User: The target comes from Vitis, the retrovirus-related Pol polyprotein from transposon RE1: MMTQIMSYNTAHEIWESLRRSFTSASQAHIMELRLHLQTIRKGGLSMLDYMLRICNICDNLIAIGELVLEQDQIMAILGGLGPEYNPFVVTITSRAEPISVEELQSHLMVFE

The starting binder is an antibody Fv: VH: QVQLVQSGSELKKPGASVKVSCKASEYDLKNRVANWVKQAPGQGFEWMGWILYVSGKKTYAQGFTGRFVFSLDTSVSTAYLQISSLKAEDTATYYCANQYQTYLDYWGQGTTVTVSS VL: DVVMTQTPPSLPVNPGEPASISCRSSQSLLTSKGTNALHWYLQKPGQSPQLLIYKGSNRFSGVPDRFSGSGSGTDFTLKISWVEAEDVGVYFCSQNLGGLSTFGGGTKLEIK

Here is the predicted structure of the unmutated complex.
Amino acid sequence: MMTQIMSYNTAHEIWESLRRSFTSASQAHIMELRLHLQTIRKGGLSMLDYMLRICNICDNLIAIGELVLEQDQIMAILGGLGPEYNPFVVTITSRAEPISVEELQSHLMVFE
Amino acid sequence: QVQLVQSGSELKKPGASVKVSCKASEYDLKNRVANWVKQAPGQGFEWMGWILYVSGKKTYAQGFTGRFVFSLDTSVSTAYLQISSLKAEDTATYYCANQYQTYLDYWGQGTTVTVSS
Amino acid sequence: DVVMTQTPPSLPVNPGEPASISCRSSQSLLTSKGTNALHWYLQKPGQSPQLLIYKGSNRFSGVPDRFSGSGSGTDFTLKISWVEAEDVGVYFCSQNLGGLSTFGGGTKLEIK
């Protein structure tokens, strides 16, 4: 995507190329939600607000017919945490058994 | 196997309320959406909206934003449709149907609500 | 709103003959994954609806192979290669693009 974007001559050509990659407004909305899920950051949000925003993105995906795997939710939650959480993230990703979203959320709420 | 079992049919008077239950049995509901569908006598289907099992987030179709309330009891995997201030035009069979991705693979047996004087 | 136009409204057929039911949508139902968000249901007399075909052409579990779905985008067809007495009922197409469902008006299939 980024390499293709850099090859275009104008902002209009860039927007038209992106539009052509989607066949309907609904498909563009799916891509927007997926991108948001991958890029959302906790930043200055409370842990509760952060997790609720991720849950809302996932709910919107499910509602329009997308599957949201538990692993996708876990990776989104972990990926948006700041570096102060790195020891925790290492602990979670080193587990012998996969953590559930419920258990992960419970652990994170204790941090605040 | 996978089943949606609805509460029994009801005869009501105008102005009363009804609450239809829809119990989902023995499957993972994390990526499921409970849909409600109205079928008036001799008519086709009218989609009423949905509620997500995982969070209780819900949407109502236009025309069903007033007297109609969806709810859940997640402890028993049950979705509810409540209709208040019943009118004669509410006489219909109401179906719950579980959505997977974009399609409704399992339907309840239907609950007929009859509203008459 | 996506409008689903279904024809014919009534379809009397002799046993053993083929049947064809058309469904047209006001918008393309083709998703970015190359699948169509178009589904077919049968409501037999006195019964609740049952899924026959999902995503345009996939037979649901237990559906006989005499049922087939075809089409893409805006025009879809349900075919029964030979009609049996048990096929009597009302057939509906539906779409759920963007999380908002609409149904076709139905086709009542009857034995002559």

Where does it sit?

Reply: Mainly on the target's helix from Cys55 to Ile64 and the following loop, with the light chain reaching Gln27. H:Trp50 and H:Leu52 rest on the helix, while H:Asn31, H:Tyr100 and H:Gln101 gather around Leu67.

H: and L: mark the binder's heavy and light chains, and target residues have no prefix. Numbering is sequential along each chain. All structures and binding effects here are computed, not measured.

User: What does H:K57R/L:S32G/L:L97F do?

Reply: H:Lys57 hydrogen-bonds to Asn56 and Asn60, L:Ser32 grazes Gln27, and L:Leu97 grazes Ser24 and Ser26. Computed binding goes down sharply. The variant cannot be placed reliably on the target, so contacts cannot explain the loss.

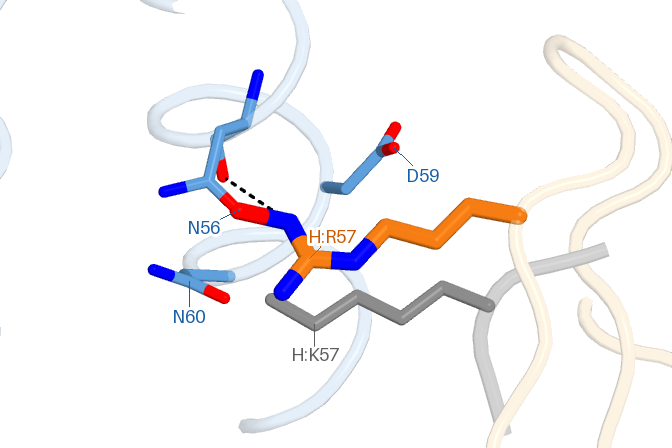
H:K57R beside Asn56, Asp59 and Asn60, with the old side chain gray, the new one orange and target residues blue. Throughout, dashed lines are the polar contacts of just the one model drawn; the description keeps to bonds found in a majority of the models.

User: And H:N31D/H:Q101L/L:G98Y?

Reply: H:Asn31 and H:Gln101 lie against Leu67, the asparagine also hydrogen-bonding to the Val68 backbone. L:Gly98 brushes Ser26 and Ile64. Computed binding goes far down, with no dependable pose. A disturbed hold on the loop is possible, but no single swap can be blamed.

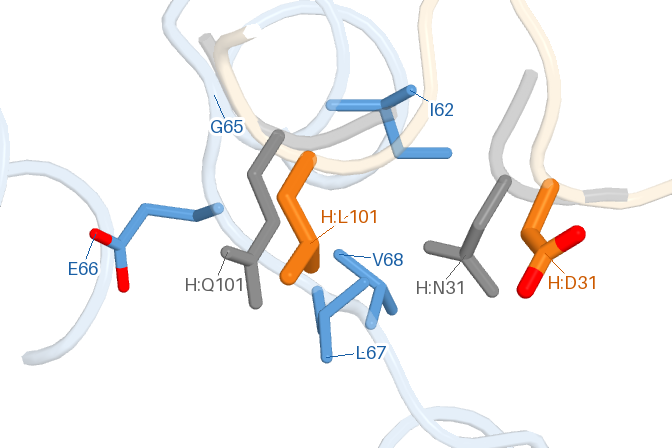
H:N31D/H:Q101L laid onto the earlier design's pose, near Glu66, Leu67 and Val68.

User: What about H:Y100F/L:L30S?

Reply: H:Tyr100 leans on Leu67, and the backbone of L:Leu30 hydrogen-bonds to Gln27. This pair sends computed binding steeply down. It removes a hydroxyl and shortens a hydrophobic side chain, but without a trustworthy pose the cause is unclear.

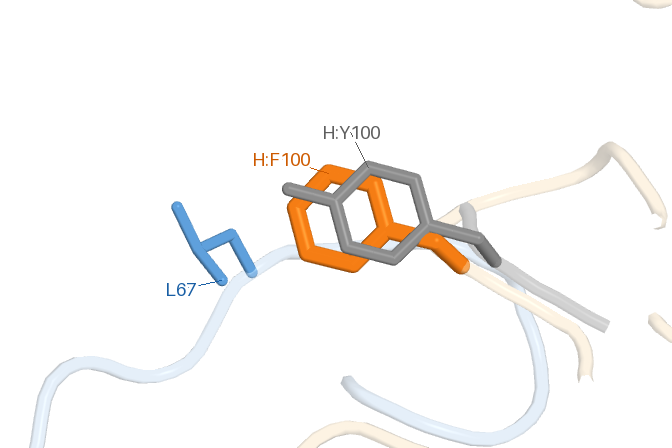
H:Y100F next to Leu67.

User: How does H:V54R/L:A37V/L:G98E fare?

Reply: H:Val54 only skims Asp59, L:Ala37 has no steady target contact, and L:Gly98 brushes Ser26 and Ile64. Computed binding goes up, and this replaces the start as the best design so far.

H:Arg54 forms a salt bridge with Asp59, lies along Ile62, and hydrogen-bonds to Gln73 and the Cys55 backbone. L:Glu98 settles against Ser26, while L:Val37 stays off the target. Arginine plausibly contributes because its long stem can cover a hydrophobic residue while its charged tip meets an acid, though its effect is not isolated.

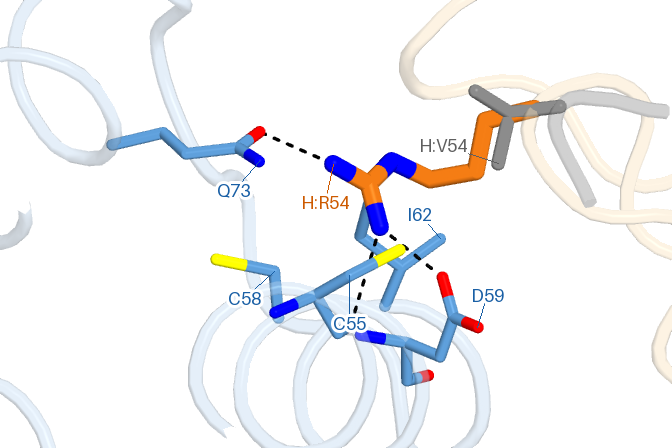
H:V54R among Cys55, Asp59, Ile62 and Gln73.

User: From there, what does H:L52N/H:S55Y/L:G99L do?

Reply: H:Leu52 rests on Asp59 and Ala63, H:Ser55 hydrogen-bonds to Asp59, and L:Gly99 just reaches Ala63. Computed binding goes down heavily, and the pose is uncertain. Putting bulky side chains in place of two small residues may crowd the helix, and asparagine may cover it less well than leucine.

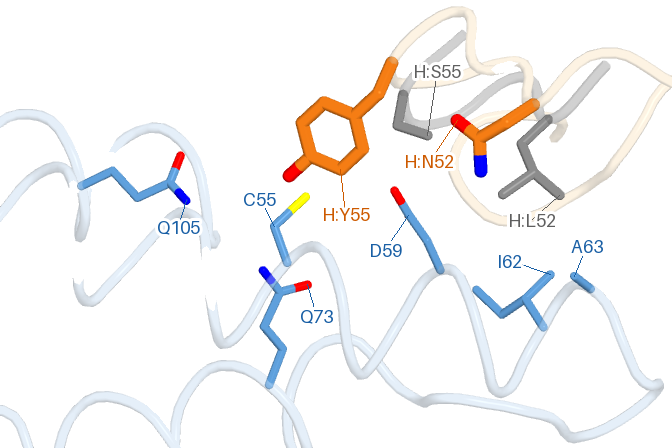
H:L52N/H:S55Y laid onto the earlier design's pose, near Asp59, Ile62 and Ala63.

User: And H:Y103R/L:L30S?

Reply: In the best design so far, neither H:Tyr103 nor L:Leu30 touches the target consistently. Computed binding goes up, so both swaps carry forward.

H:Arg103 makes no steady contact either, and L:Ser30 grazes Thr23 and Ser24. Elsewhere, L:Glu98 gains a hydrogen bond to His29, and L:Lys33 loses its salt bridge with Glu66. These contacts do not clearly explain the gain. Since L:L30S is accepted here, H:Y100F becomes the likelier cause of the earlier drop, although the surrounding design differs.

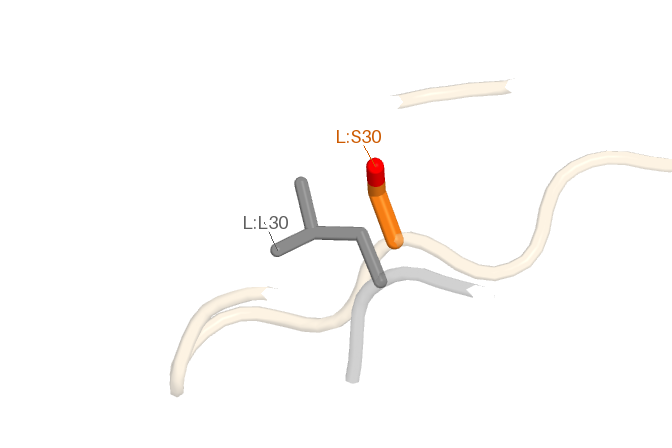
L:L30S, with no target residue close enough to be drawn.

User: What happens with H:L52S/L:T31N?

Reply: H:Leu52 sits against Asp59, and L:Thr31 lightly touches Thr23, Ser24 and Gln27. Computed binding goes down a long way.

H:Ser52 hydrogen-bonds to Asp59, and L:Asn31 skims Ser24, Ser26 and Gln27. H:Lys30 gains a salt bridge with Glu102 and H:Gln99 a hydrogen bond to the Ala63 backbone, but L:Glu98 no longer rests on Ser26. The added polar bonds apparently do not repay the lost packing.

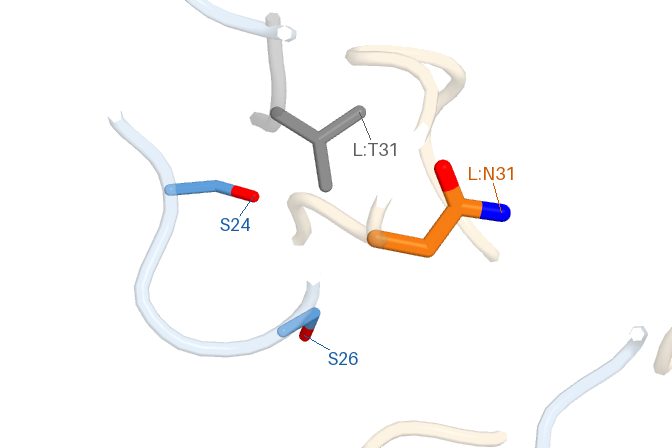
L:T31N near Ser24 and Ser26, with the old binder laid onto the new pose.

User: What about H:W50Y/H:Y100V/L:G99K?

Reply: H:Trp50 covers Ala63, H:Tyr100 covers Leu67, and L:Gly99 brushes Ala63 and Ile64. With these swaps, computed binding goes sharply down.

H:Tyr50 and H:Val100 hardly reach those partners. L:Lys99 presses against Ala63 and Ile64, while L:Glu98 loses its bond to His29. Shrinking two large aromatic residues probably leaves the hydrophobic surface poorly covered, though the lysine may also contribute.

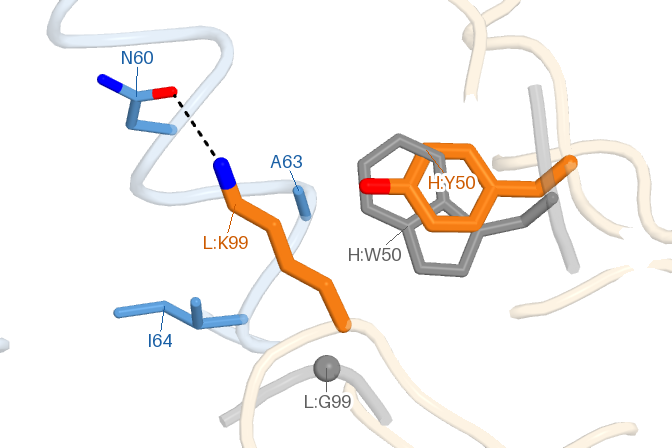
L:G99K/H:W50Y around Asn60, Ala63 and Ile64.

User: And H:Q99R?

Reply: H:Gln99 has only a glancing contact with Ala63. Computed binding goes up, making this the best design so far.

H:Arg99 hydrogen-bonds to the backbone of Ile62 and Ala63. As the only swap, it earns the credit. Backbone carbonyls at a helix's C-terminal end lack their usual helical partners, which likely suits a long, positively charged hydrogen-bond donor.

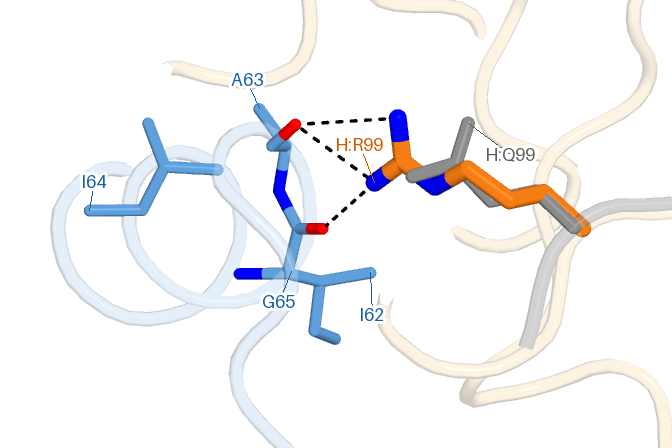
H:Q99R beside Ile62, Ala63, Ile64 and Gly65.

User: What does H:K30E do?

Reply: H:Lys30 forms salt bridges with Glu70 and Glu102. Computed binding stays about level, and the lysine is retained.

H:Glu30 merely grazes Ile62 and Gln73, while H:Asn31 gains contact with Ile62. Either that compensates, or the salt bridges add little, as is common for charges exposed to water.

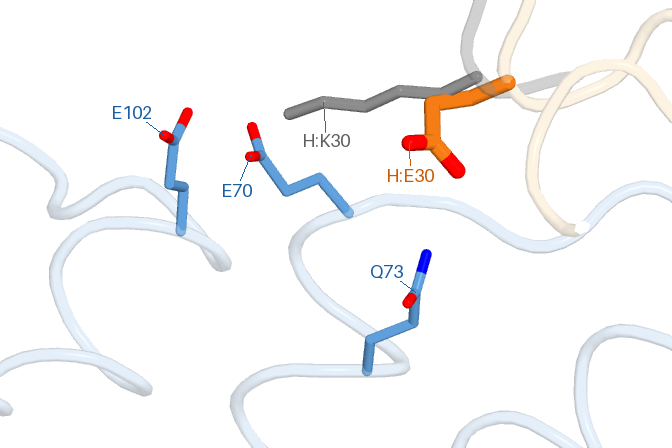
H:K30E with Glu70, Gln73 and Glu102.

User: How about L:T31D/L:E98L/L:L100R?

Reply: L:Thr31 lies against Gln27, L:Glu98 both touches and hydrogen-bonds to Ser26 and His29, and L:Leu100 has no lasting contact. Computed binding is essentially unchanged, so the swaps are not kept.

L:Asp31 stays against Gln27 and adds a hydrogen bond to it. L:Leu98 keeps only the packing against Ser26, and L:Arg100 remains off the target. The glutamate's hydrogen bonds may be dispensable, or offset by the new one.

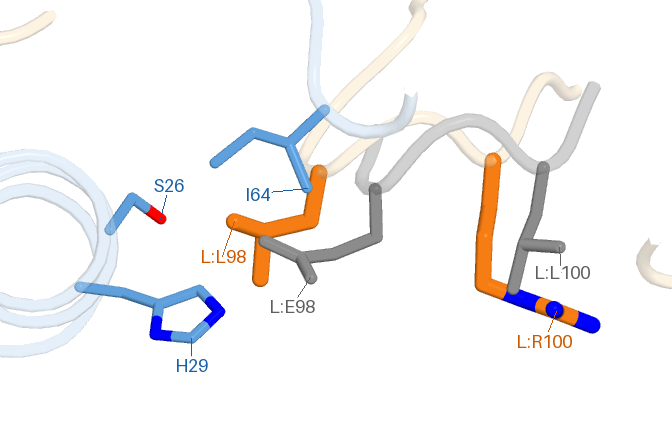
L:E98L/L:L100R with Ser26, His29 and Ile64.

User: And H:V33I/H:L52F?

Reply: H:Val33 just reaches Ile62, and H:Leu52 rests on Asp59. Computed binding goes down steeply.

Both new side chains press on Ile62, and H:Phe52 still meets Asp59. H:Lys57 gains a hydrogen bond to Asn56, while L:Glu98 loses one to Ser26. The contacts do not readily explain so large a drop. Perhaps the extra bulk shifts how the antibody sits.

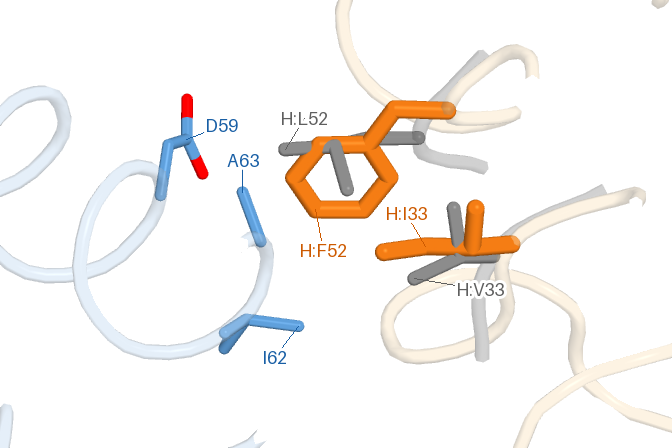
H:L52F/H:V33I near Asp59, Ile62 and Ala63.

User: What about H:V33Q/H:L52Q?

Reply: Again H:Val33 starts out grazing Ile62, with H:Leu52 against Asp59. Computed binding goes far down, and no reliable pose emerges. Asparagine, serine, phenylalanine and glutamine at H:52 all accompany large losses. That suggests both leucine's size and its hydrophobicity matter, although none of those swaps comes alone.

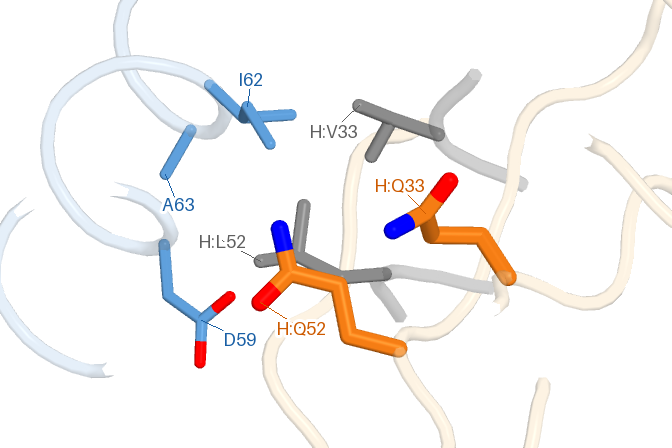
H:L52Q/H:V33Q near Asp59, Ile62 and Ala63.

User: What happens with H:W50L/H:R99N/L:S32T?

Reply: H:Trp50 covers Ala63, H:Arg99 bonds to the backbone of Ile62 and Ala63, and the L:Ser32 backbone hydrogen-bonds to Thr23. Computed binding goes down by a wide margin.

H:Leu50 scarcely reaches Ala63, and H:Asn99 has no steady contact. L:Thr32 touches and hydrogen-bonds to Gln27, H:Leu52 spreads onto Ile62 and Ala63, and L:Glu98 loses its bond to His29. The shorter heavy-chain residues probably loosen the hold on the helix end.

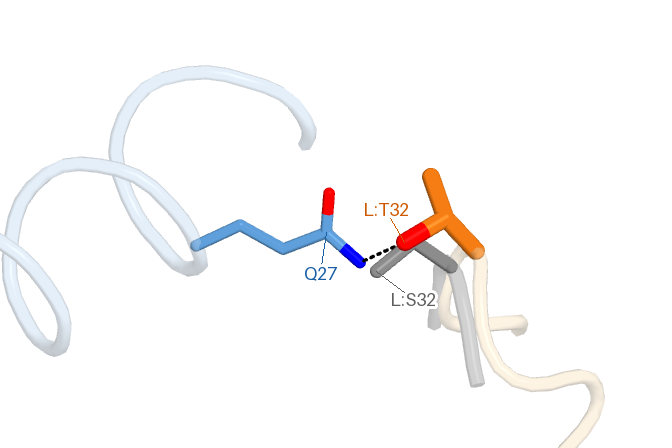
L:S32T beside Gln27, with the old binder laid onto the new pose.

User: Which design is best overall?

Reply: The one carrying H:V54R/H:Q99R/H:Y103R/L:L30S/L:A37V/L:G98E. Its computed binding is far above the start's, and its interface is confidently predicted.

Its sequence is: VH: QVQLVQSGSELKKPGASVKVSCKASEYDLKNRVANWVKQAPGQGFEWMGWILYRSGKKTYAQGFTGRFVFSLDTSVSTAYLQISSLKAEDTATYYCANRYQTRLDYWGQGTTVTVSS VL: DVVMTQTPPSLPVNPGEPASISCRSSQSLSTSKGTNVLHWYLQKPGQSPQLLIYKGSNRFSGVPDRFSGSGSGTDFTLKISWVEAEDVGVYFCSQNLEGLSTFGGGTKLEIK

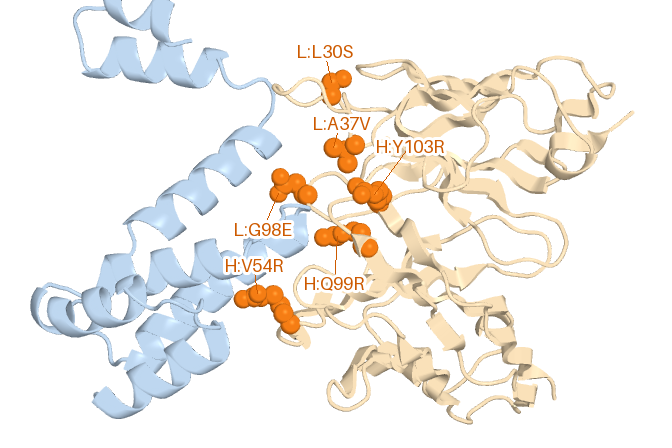
The whole final complex, with the target pale blue, the binder pale orange and side chains that differ from the start as orange spheres.

User: What does this target want from a binder?

Reply: The predictions favor long, positive side chains along the helix: H:Arg99 at the backbone of Ile62 and Ala63, the only isolated gain, and H:Arg54 at Asp59, Ile62 and Gln73. They also favor keeping the large aromatics H:Trp50 on Ala63 and H:Tyr100 on Leu67, and the medium-sized hydrophobic H:Leu52 against the helix. The polar H:Asn31, H:Ser55 and H:Lys57 supply hydrogen bonds to the Val68 backbone, Asp59 and Asn60, respectively.

The charge at H:30 looks flexible, as do the side chains at L:31 and L:98, which face Ser26, Gln27 and His29. Judging from combined swaps, the predictions argue against shrinking the aromatics, shortening H:Arg99, or making H:52 polar or bulkier, even when new contacts appear.